Nanobody design against a DinB family protein

The target is a DinB family protein from a Dehalococcoidia bacterium.

Target sequence: MLNPEIEVLLGRAATARFQLWSLVAVLEDGHFDQRAEGDTWSVREHLAHVAAVDRVTVEIVEALAGPRLDLSPFLALREPRRLDALADPGGVQAAAPHAREVVVERLRSLSPELLSIEVVLPARDAWSAPVSMQLRSYLAEWASHDTHHEAAIREAVRTSISPAALALAARSRR

Starting nanobody, numbered sequentially: DVQLQASGGGSVQAGGSLRLSCVASQNIPENAFLGWYRQVPGSQRERVALIHGDGTDYAGSVEGRFTISRDNAKNSIYLQMNNLKPEDSAVYYCRAFYYRQYWGQGTQVTVSS

Modelled complex:
Amino acid sequence: MLNPEIEVLLGRAATARFQLWSLVAVLEDGHFDQRAEGDTWSVREHLAHVAAVDRVTVEIVEALAGPRLDLSPFLALREPRRLDALADPGGVQAAAPHAREVVVERLRSLSPELLSIEVVLPARDAWSAPVSMQLRSYLAEWASHDTHHEAAIREAVRTSISPAALALAARSRR
Amino acid sequence: DVQLQASGGGSVQAGGSLRLSCVASQNIPENAFLGWYRQVPGSQRERVALIHGDGTDYAGSVEGRFTISRDNAKNSIYLQMNNLKPEDSAVYYCRAFYYRQYWGQGTQVTVSS
């Protein structure tokens, strides 16, 4: 069963993932422990988080049971302490494709009515309020999520990576 | 899953040449990133050469001496190594990357002075 709204989001996610993996394809072992100035996460941690976000998205979708879902328990599962020490790039590169396949299949089976369910993100601090949005808005942010981590990884390796290697990664954008 | 089998290593005197080959068990997608890496025990694995489409990148230490190429009809990746130096001695690994990475088992290259 084909849902046009979901297929648009999956297309965006596939493009973002392809661009992320094109960058990862040109990285060397020494890049994965680097971090951008002011970033608390290394390249390795960004990649582990990318895989975790796909897994958590499946859990969110599977927990939809009423008109409203609090996302706080699910978002906590993406914290760096919970991402495991994926000790090498191979571990993340193996785990992330599987997690992506699972979430794509699950989203394709999602009833269109569920896209209107309210999801609530926790308050950032004691002075802010929780944020509500429809599931479709959350999934739209999910669909572009890899782009944010690609940018962080690119900044982390900007001075250490070969310009020719970056040019090879950029050719994949076409 | 794709399996990569690397071969062509061996012993050669400085100034000599070797050609490494890597054969894939399935078609290699046109937009895959293909490369050769090398490792000396106790050190990190170093990228030697990378090919994607018609573009290439080489480590500075091998530029001008090594050439990476691919033959899609044979599902093969090659590394032509000329003017070899003792510093080039290592285990050489081929790699294919297309949403997932695959490594060959490595082939030893030893360059005597």

Every structure and effect described here is a computed prediction, with no measured binding behind it.

Q: Does T56Y, in the binder's CDR2, damage predicted binding?

A: It doesn't; binding is about stable. Thr56 only grazes target Leu168, and the larger tyrosine merely brushes Leu168 and Ala164. The starting design remains the parent.

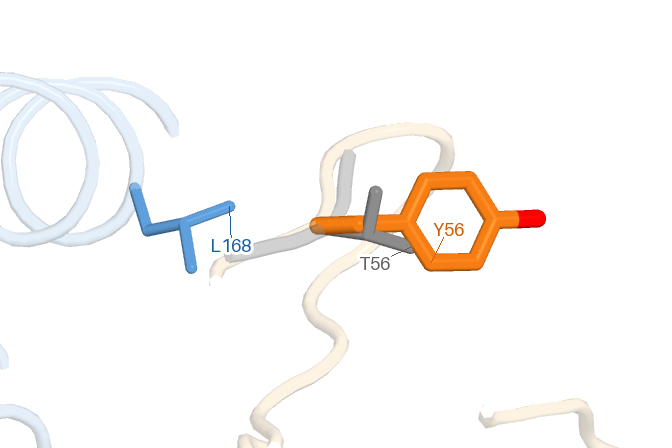
T56Y beside target Leu168, with the old side chain gray, the new one orange and the target blue. Each close-up shows one of several predicted models, with close polar atoms joined by dashes; some don't hold up in repeat predictions, and the text doesn't count them.

Q: Does R95Y, in CDR3, raise predicted binding?

A: It doesn't; it lowers it. Arg95 hydrogen-bonds to the backbone of target Ala25, while the tyrosine variant cannot be placed reliably. A rigid ring may be unable to copy arginine's flexible reach.

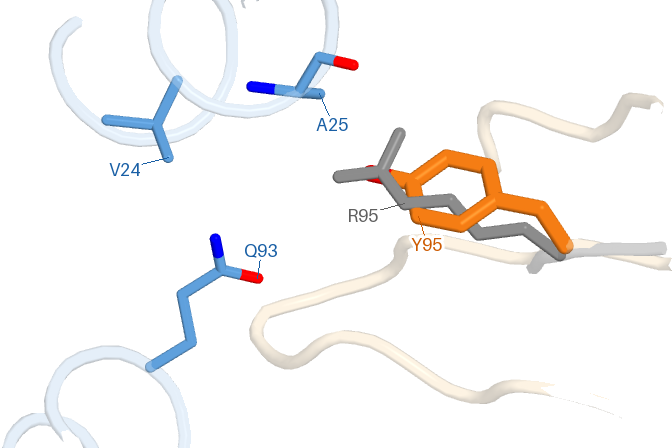
R95Y laid onto the earlier design's pose, with target Val24, Ala25 and Gln93.

Q: Should D57E, in CDR2, be considered a gain-of-binding variant?

A: Yes, the predicted gain is large, and it becomes the parent. Both acids hydrogen-bond to target Ser162 and rest against Ala164 and Ala165, so the contacts don't explain the difference. Glutamate's extra carbon may allow a more relaxed fit.

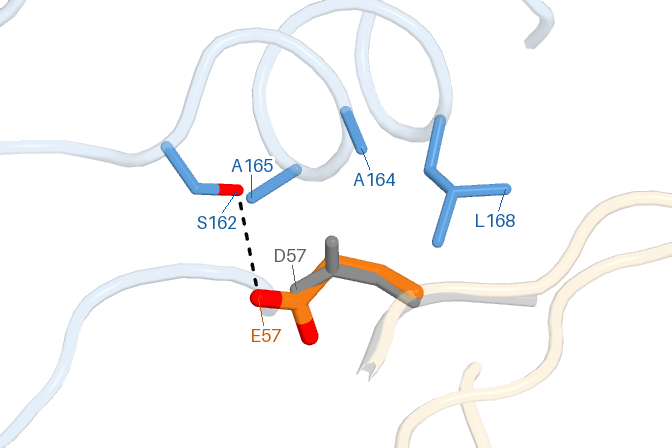
D57E with target Ser162, Ala164, Ala165 and Leu168.

Q: Is F33Y, in CDR1, expected to damage binding?

A: It isn't; binding holds roughly steady, and the parent stays. Phe33 nestles among target Ser22, Ala25, Val26, Leu168 and Ala169. Tyrosine keeps all but Ala169 and hydrogen-bonds to the Leu168 backbone, while binder His52 loses touch with Leu168. These changes may cancel out.

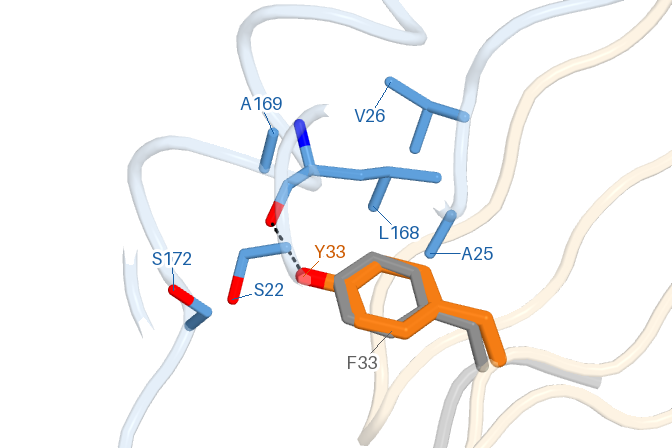
F33Y with target Ser22, Ala25, Val26, Leu168, Ala169 and Ser172.

Q: Does D54R, in CDR2, raise modelled binding?

A: No, it lowers it. Asp54 forms a salt bridge with target Arg171, whereas arginine finds no lasting partner. Placing one positive charge near another is probably unfavorable.

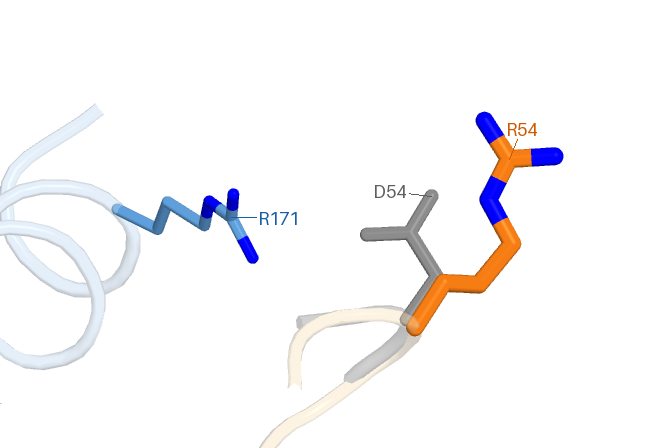
D54R beside target Arg171.

Q: Should G55L, in CDR2, count as a gain-of-binding variant?

A: No, it loses predicted binding. Leucine leans against target Leu168 and Arg171, which glycine only skims, but binder His52 loses its hydrogen bond to target Ser172. The loop may need glycine's small size or backbone freedom.

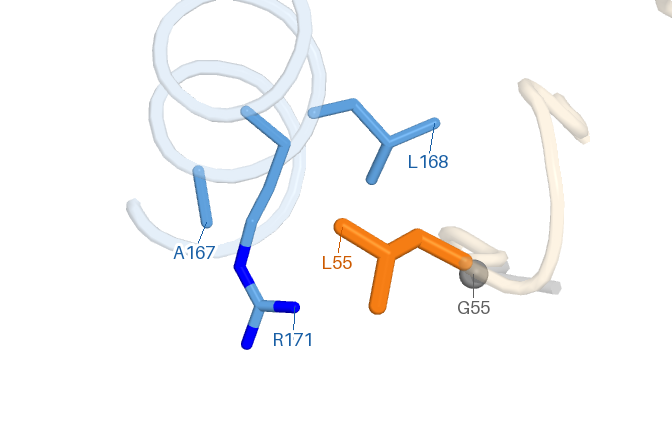
G55L with target Ala167, Leu168 and Arg171.

Q: Does Q101R, in CDR3, damage predicted binding?

A: It does; binding suffers. Gln101 lies against target Gln93. Arginine keeps that contact, hydrogen-bonds to Gln93 and reaches target Phe32. Elsewhere, binder His52 trades its hydrogen bond with target Ser172 for simple contact, but the cause of the decline is unclear.

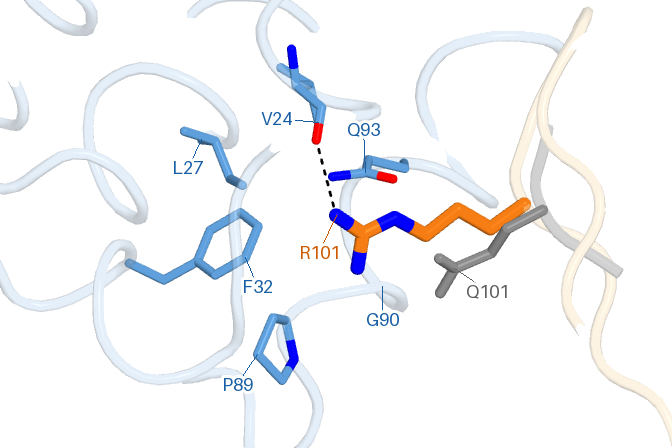
Q101R with target Val24, Leu27, Phe32, Gln93 and nearby residues.

Q: Do L50Y in CDR2 and Y99V in CDR3 together raise predicted binding?

A: They don't; they lower it. Tyr50 keeps leucine's contacts with target Val26 and Leu168 and adds Ala25, including a hydrogen bond to its backbone. Val99 gives up tyrosine's contact with target Phe18, touches Pro97 and bonds through its backbone to Trp21. Neither swap can be blamed individually.

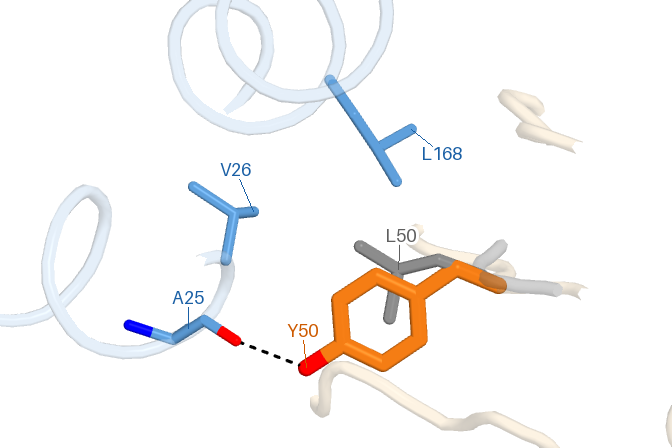
L50Y with target Ala25, Val26 and Leu168.

Q: Should R100Y, in CDR3, be considered a gain-of-binding variant?

A: Yes, it gains predicted binding and joins Glu57 in the parent. Arg100 touches only target Pro97. Tyrosine spreads across Ala94, Pro97 and Glu101, hydrogen-bonding to Glu101 and the His98 backbone, while binder Tyr99 also gains contact with Pro97 and Glu101. A flat ring with a polar tip seems to suit this partly polar helix face.

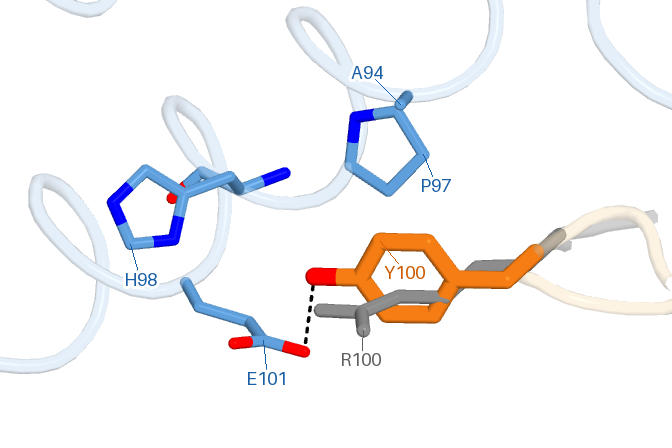
R100Y with target Ala94, Pro97, His98 and Glu101.

Q: Does E57F damage modelled binding?

A: It does; binding weakens. Phenylalanine still meets target Ser162, Ala164 and Ala165, but cannot make glutamate's hydrogen bond to Ser162. Binder Asn31 gains contact with target Phe18, while framework Arg47 loses its backbone bond to target Glu28. Position 57 appears to prefer a hydrogen-bond acceptor.

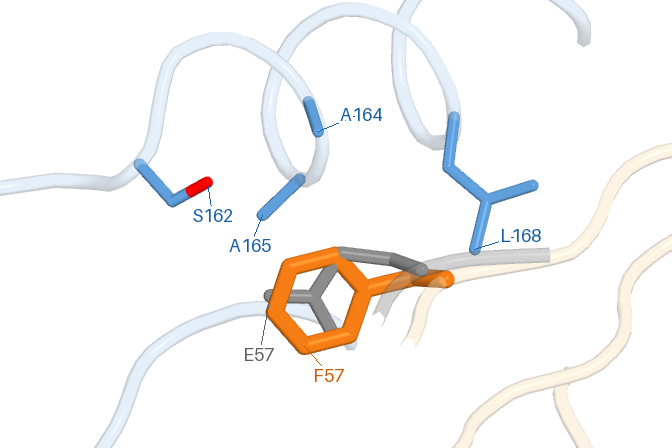
E57F with target Ser162, Ala164, Ala165 and Leu168.

Q: Does F33V raise predicted binding?

A: It doesn't; it lowers it sharply, leaving no dependable model of the complex. Valine is probably too short to span the target's Ala25 and Leu168 helices as phenylalanine does.

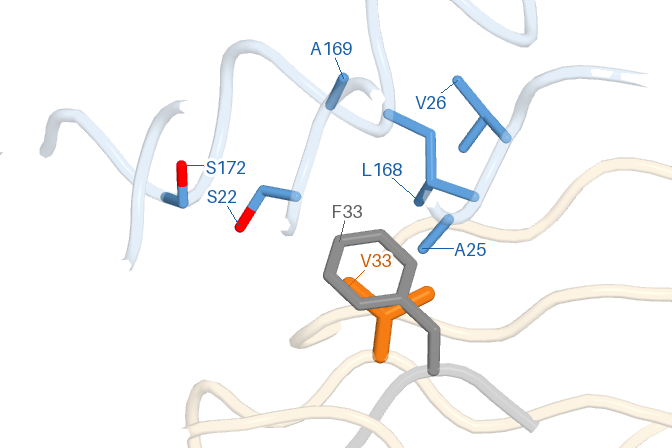
F33V with target Ser22, Ala25, Val26, Leu168 and nearby residues.

Q: Should Y98K, in CDR3, count as a gain-of-binding variant?

A: No, predicted binding falls. Both residues only graze target Trp21, but neighboring binder Tyr99 loses target Pro97 and Glu101. Tyr98 may help indirectly by supporting the loop's shape.

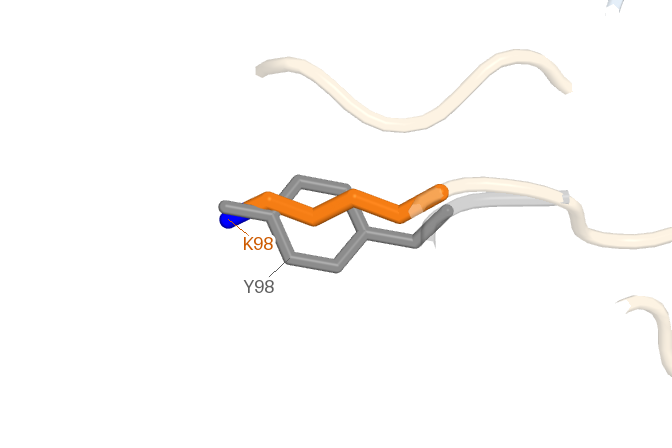
Y98K, with no target residue close enough to be drawn.

Q: Do F33T and the CDR2 swap H52V together damage predicted binding?

A: They do; binding suffers badly. Of phenylalanine's partners, Thr33 keeps only target Ala25. Val52 still touches target Leu168 and Ser172, but replaces histidine's hydrogen bond to Ser172 with a backbone bond to Arg171. Binder Asn31 gains bonds to Ser172, while Arg47, Phe97 and Tyr99 each lose an interaction. Ring loss at 33 is a plausible cause, though the swaps aren't separated.

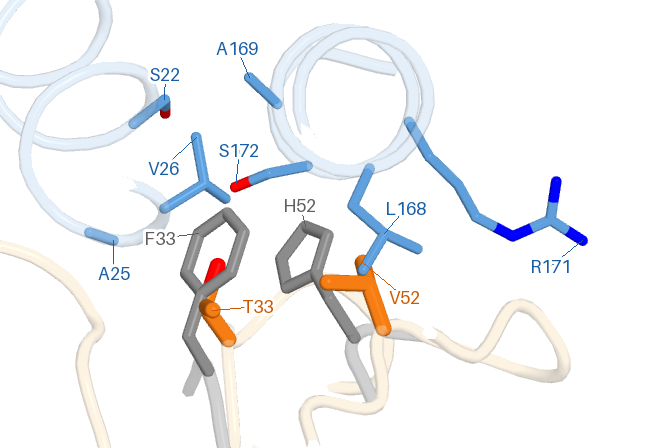
F33T and H52V with target Ala25, Leu168, Arg171, Ser172 and nearby residues.

Q: Do E57G and Y100F together raise predicted binding?

A: No, they lower it greatly, and the binding arrangement becomes uncertain. Glycine removes the side chain that bonds to target Ser162, and phenylalanine lacks the hydroxyl available to target His98 and Glu101. Either loss, or both, could be responsible.

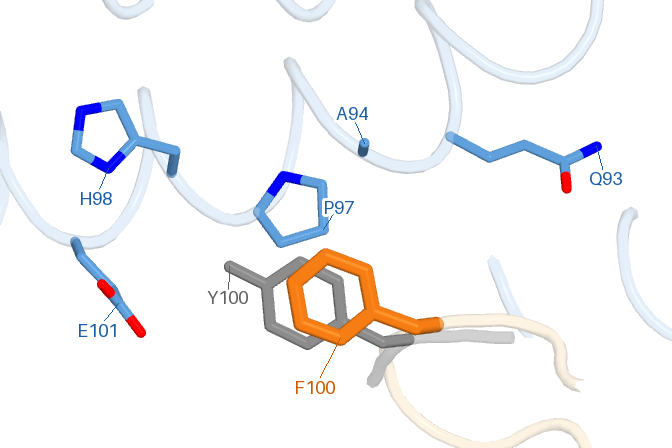
Y100F with target Gln93, Ala94, Pro97, His98 and Glu101.

Q: Should D54E with Y99N be considered a gain-of-binding variant?

A: Yes, it gains predicted binding, and both swaps enter the parent. Asp54 by now only brushes target Arg171, and Glu54 holds no consistent contact. Asn99 keeps tyrosine's backbone bond to target Trp21 but gives up Pro97 and Glu101. The contacts explain neither the gain nor which swap supplies it.

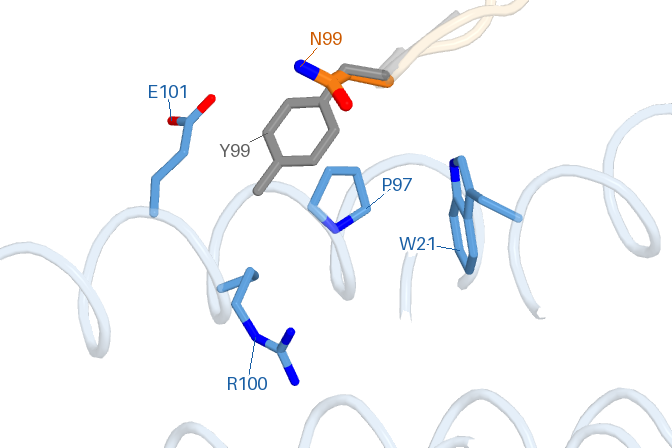
Y99N with target Trp21, Pro97, Arg100 and Glu101.

Q: Is F33L expected to damage binding?

A: It is, severely, and no trustworthy placement emerges. Leucine is hydrophobic and larger than valine, yet also fails to replace phenylalanine. The patch around target Ala25, Val26 and Leu168 seems to need a broad aromatic ring.

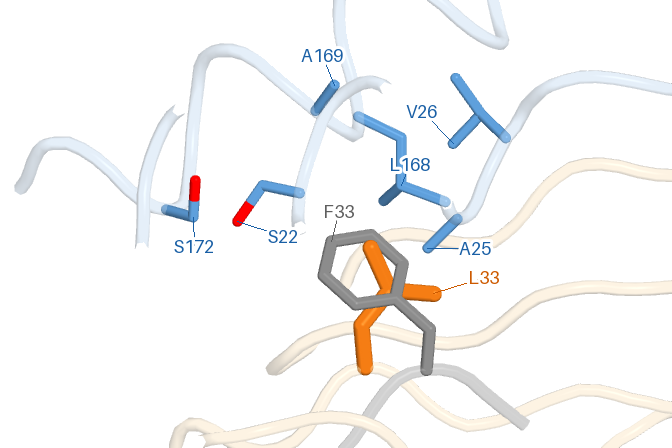
F33L with target Ser22, Ala25, Val26, Leu168 and nearby residues.

Q: Does F97V, in CDR3, raise predicted binding?

A: It doesn't; it lowers it steeply. Phe97 covers target Trp21, Val24 and Ala25. Valine misses Val24, and binder Tyr100 loses its bond to target His98 and its packing against Glu101. New contacts, including those of binder Gln44 and Arg45 with target Asp29, don't compensate. The ring probably both covers this hydrophobic patch and steadies CDR3.

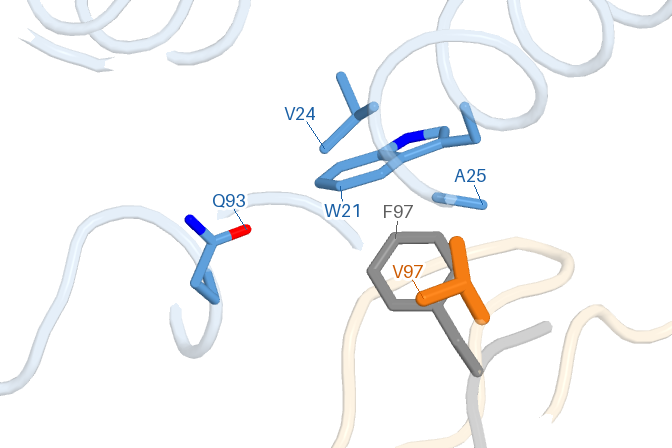
F97V with target Trp21, Val24, Ala25 and Gln93.

Q: Should F33Y with L50N count as a gain-of-binding variant?

A: No, the predicted loss is large. Tyr33 keeps most of phenylalanine's contacts and hydrogen-bonds to target Ser172, but Asn50 loses Val26 and scarcely reaches Leu168. Binder Arg47, Glu57 and Tyr100 each lose a hydrogen bond. Because F33Y alone is neutral in an earlier parent, the likelier cause is polar asparagine on a hydrophobic patch.

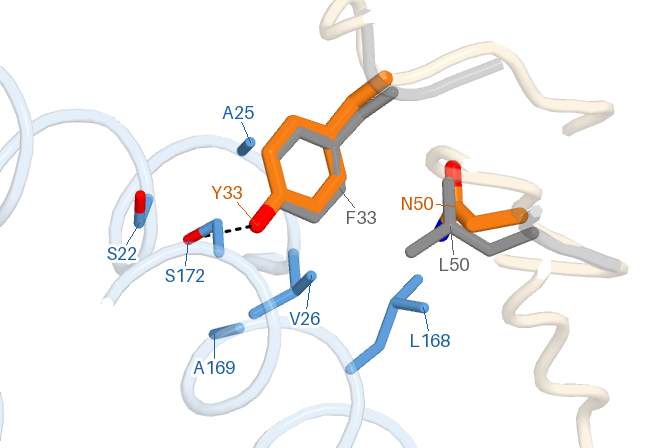
F33Y and L50N with target Ala25, Val26, Leu168, Ser172 and nearby residues.

The best design carries D54E, D57E, Y99N and R100Y. It is predicted to bind far better than the start, with a confidently modelled interface.

Final sequence: DVQLQASGGGSVQAGGSLRLSCVASQNIPENAFLGWYRQVPGSQRERVALIHGEGTEYAGSVEGRFTISRDNAKNSIYLQMNNLKPEDSAVYYCRAFYNYQYWGQGTQVTVSS

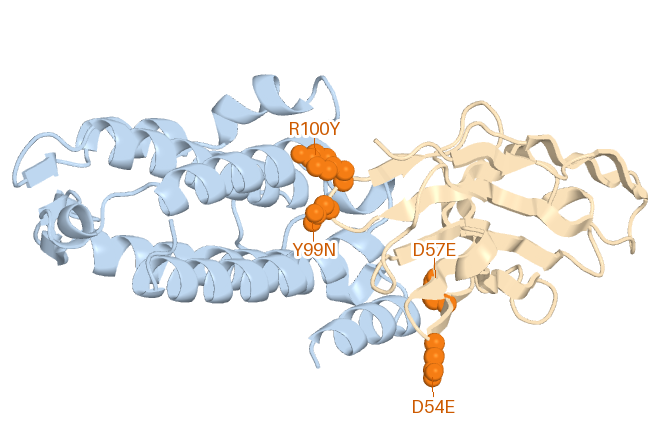
The final complex, with the target pale blue, the binder pale orange and the changed side chains as orange spheres.

The predictions favor a hydrophobic center on the binder: an aromatic ring at 33 spanning the target's Ala25 and Leu168 helices, phenylalanine at 97 over target Trp21, Val24 and Ala25, and leucine at 50 against target Val26 and Leu168.

Around that center, they favor Glu57 bonding to target Ser162, Tyr100 meeting the target's Ala94 to Glu101 stretch, and Arg95 reaching the target's Ala25 backbone. Binder Arg47 bonds to target Val26 and forms a salt bridge with Glu28, though it is never swapped. Glu54 and Asn99 are supported only as a pair.

The predictions disfavor smaller side chains at binder positions 33 and 97, arginine at 54 or 101, leucine at 55, phenylalanine at 57, tyrosine at 95 and lysine at 98. Extra contacts alone are a poor guide, since several variants add them and still lose predicted binding.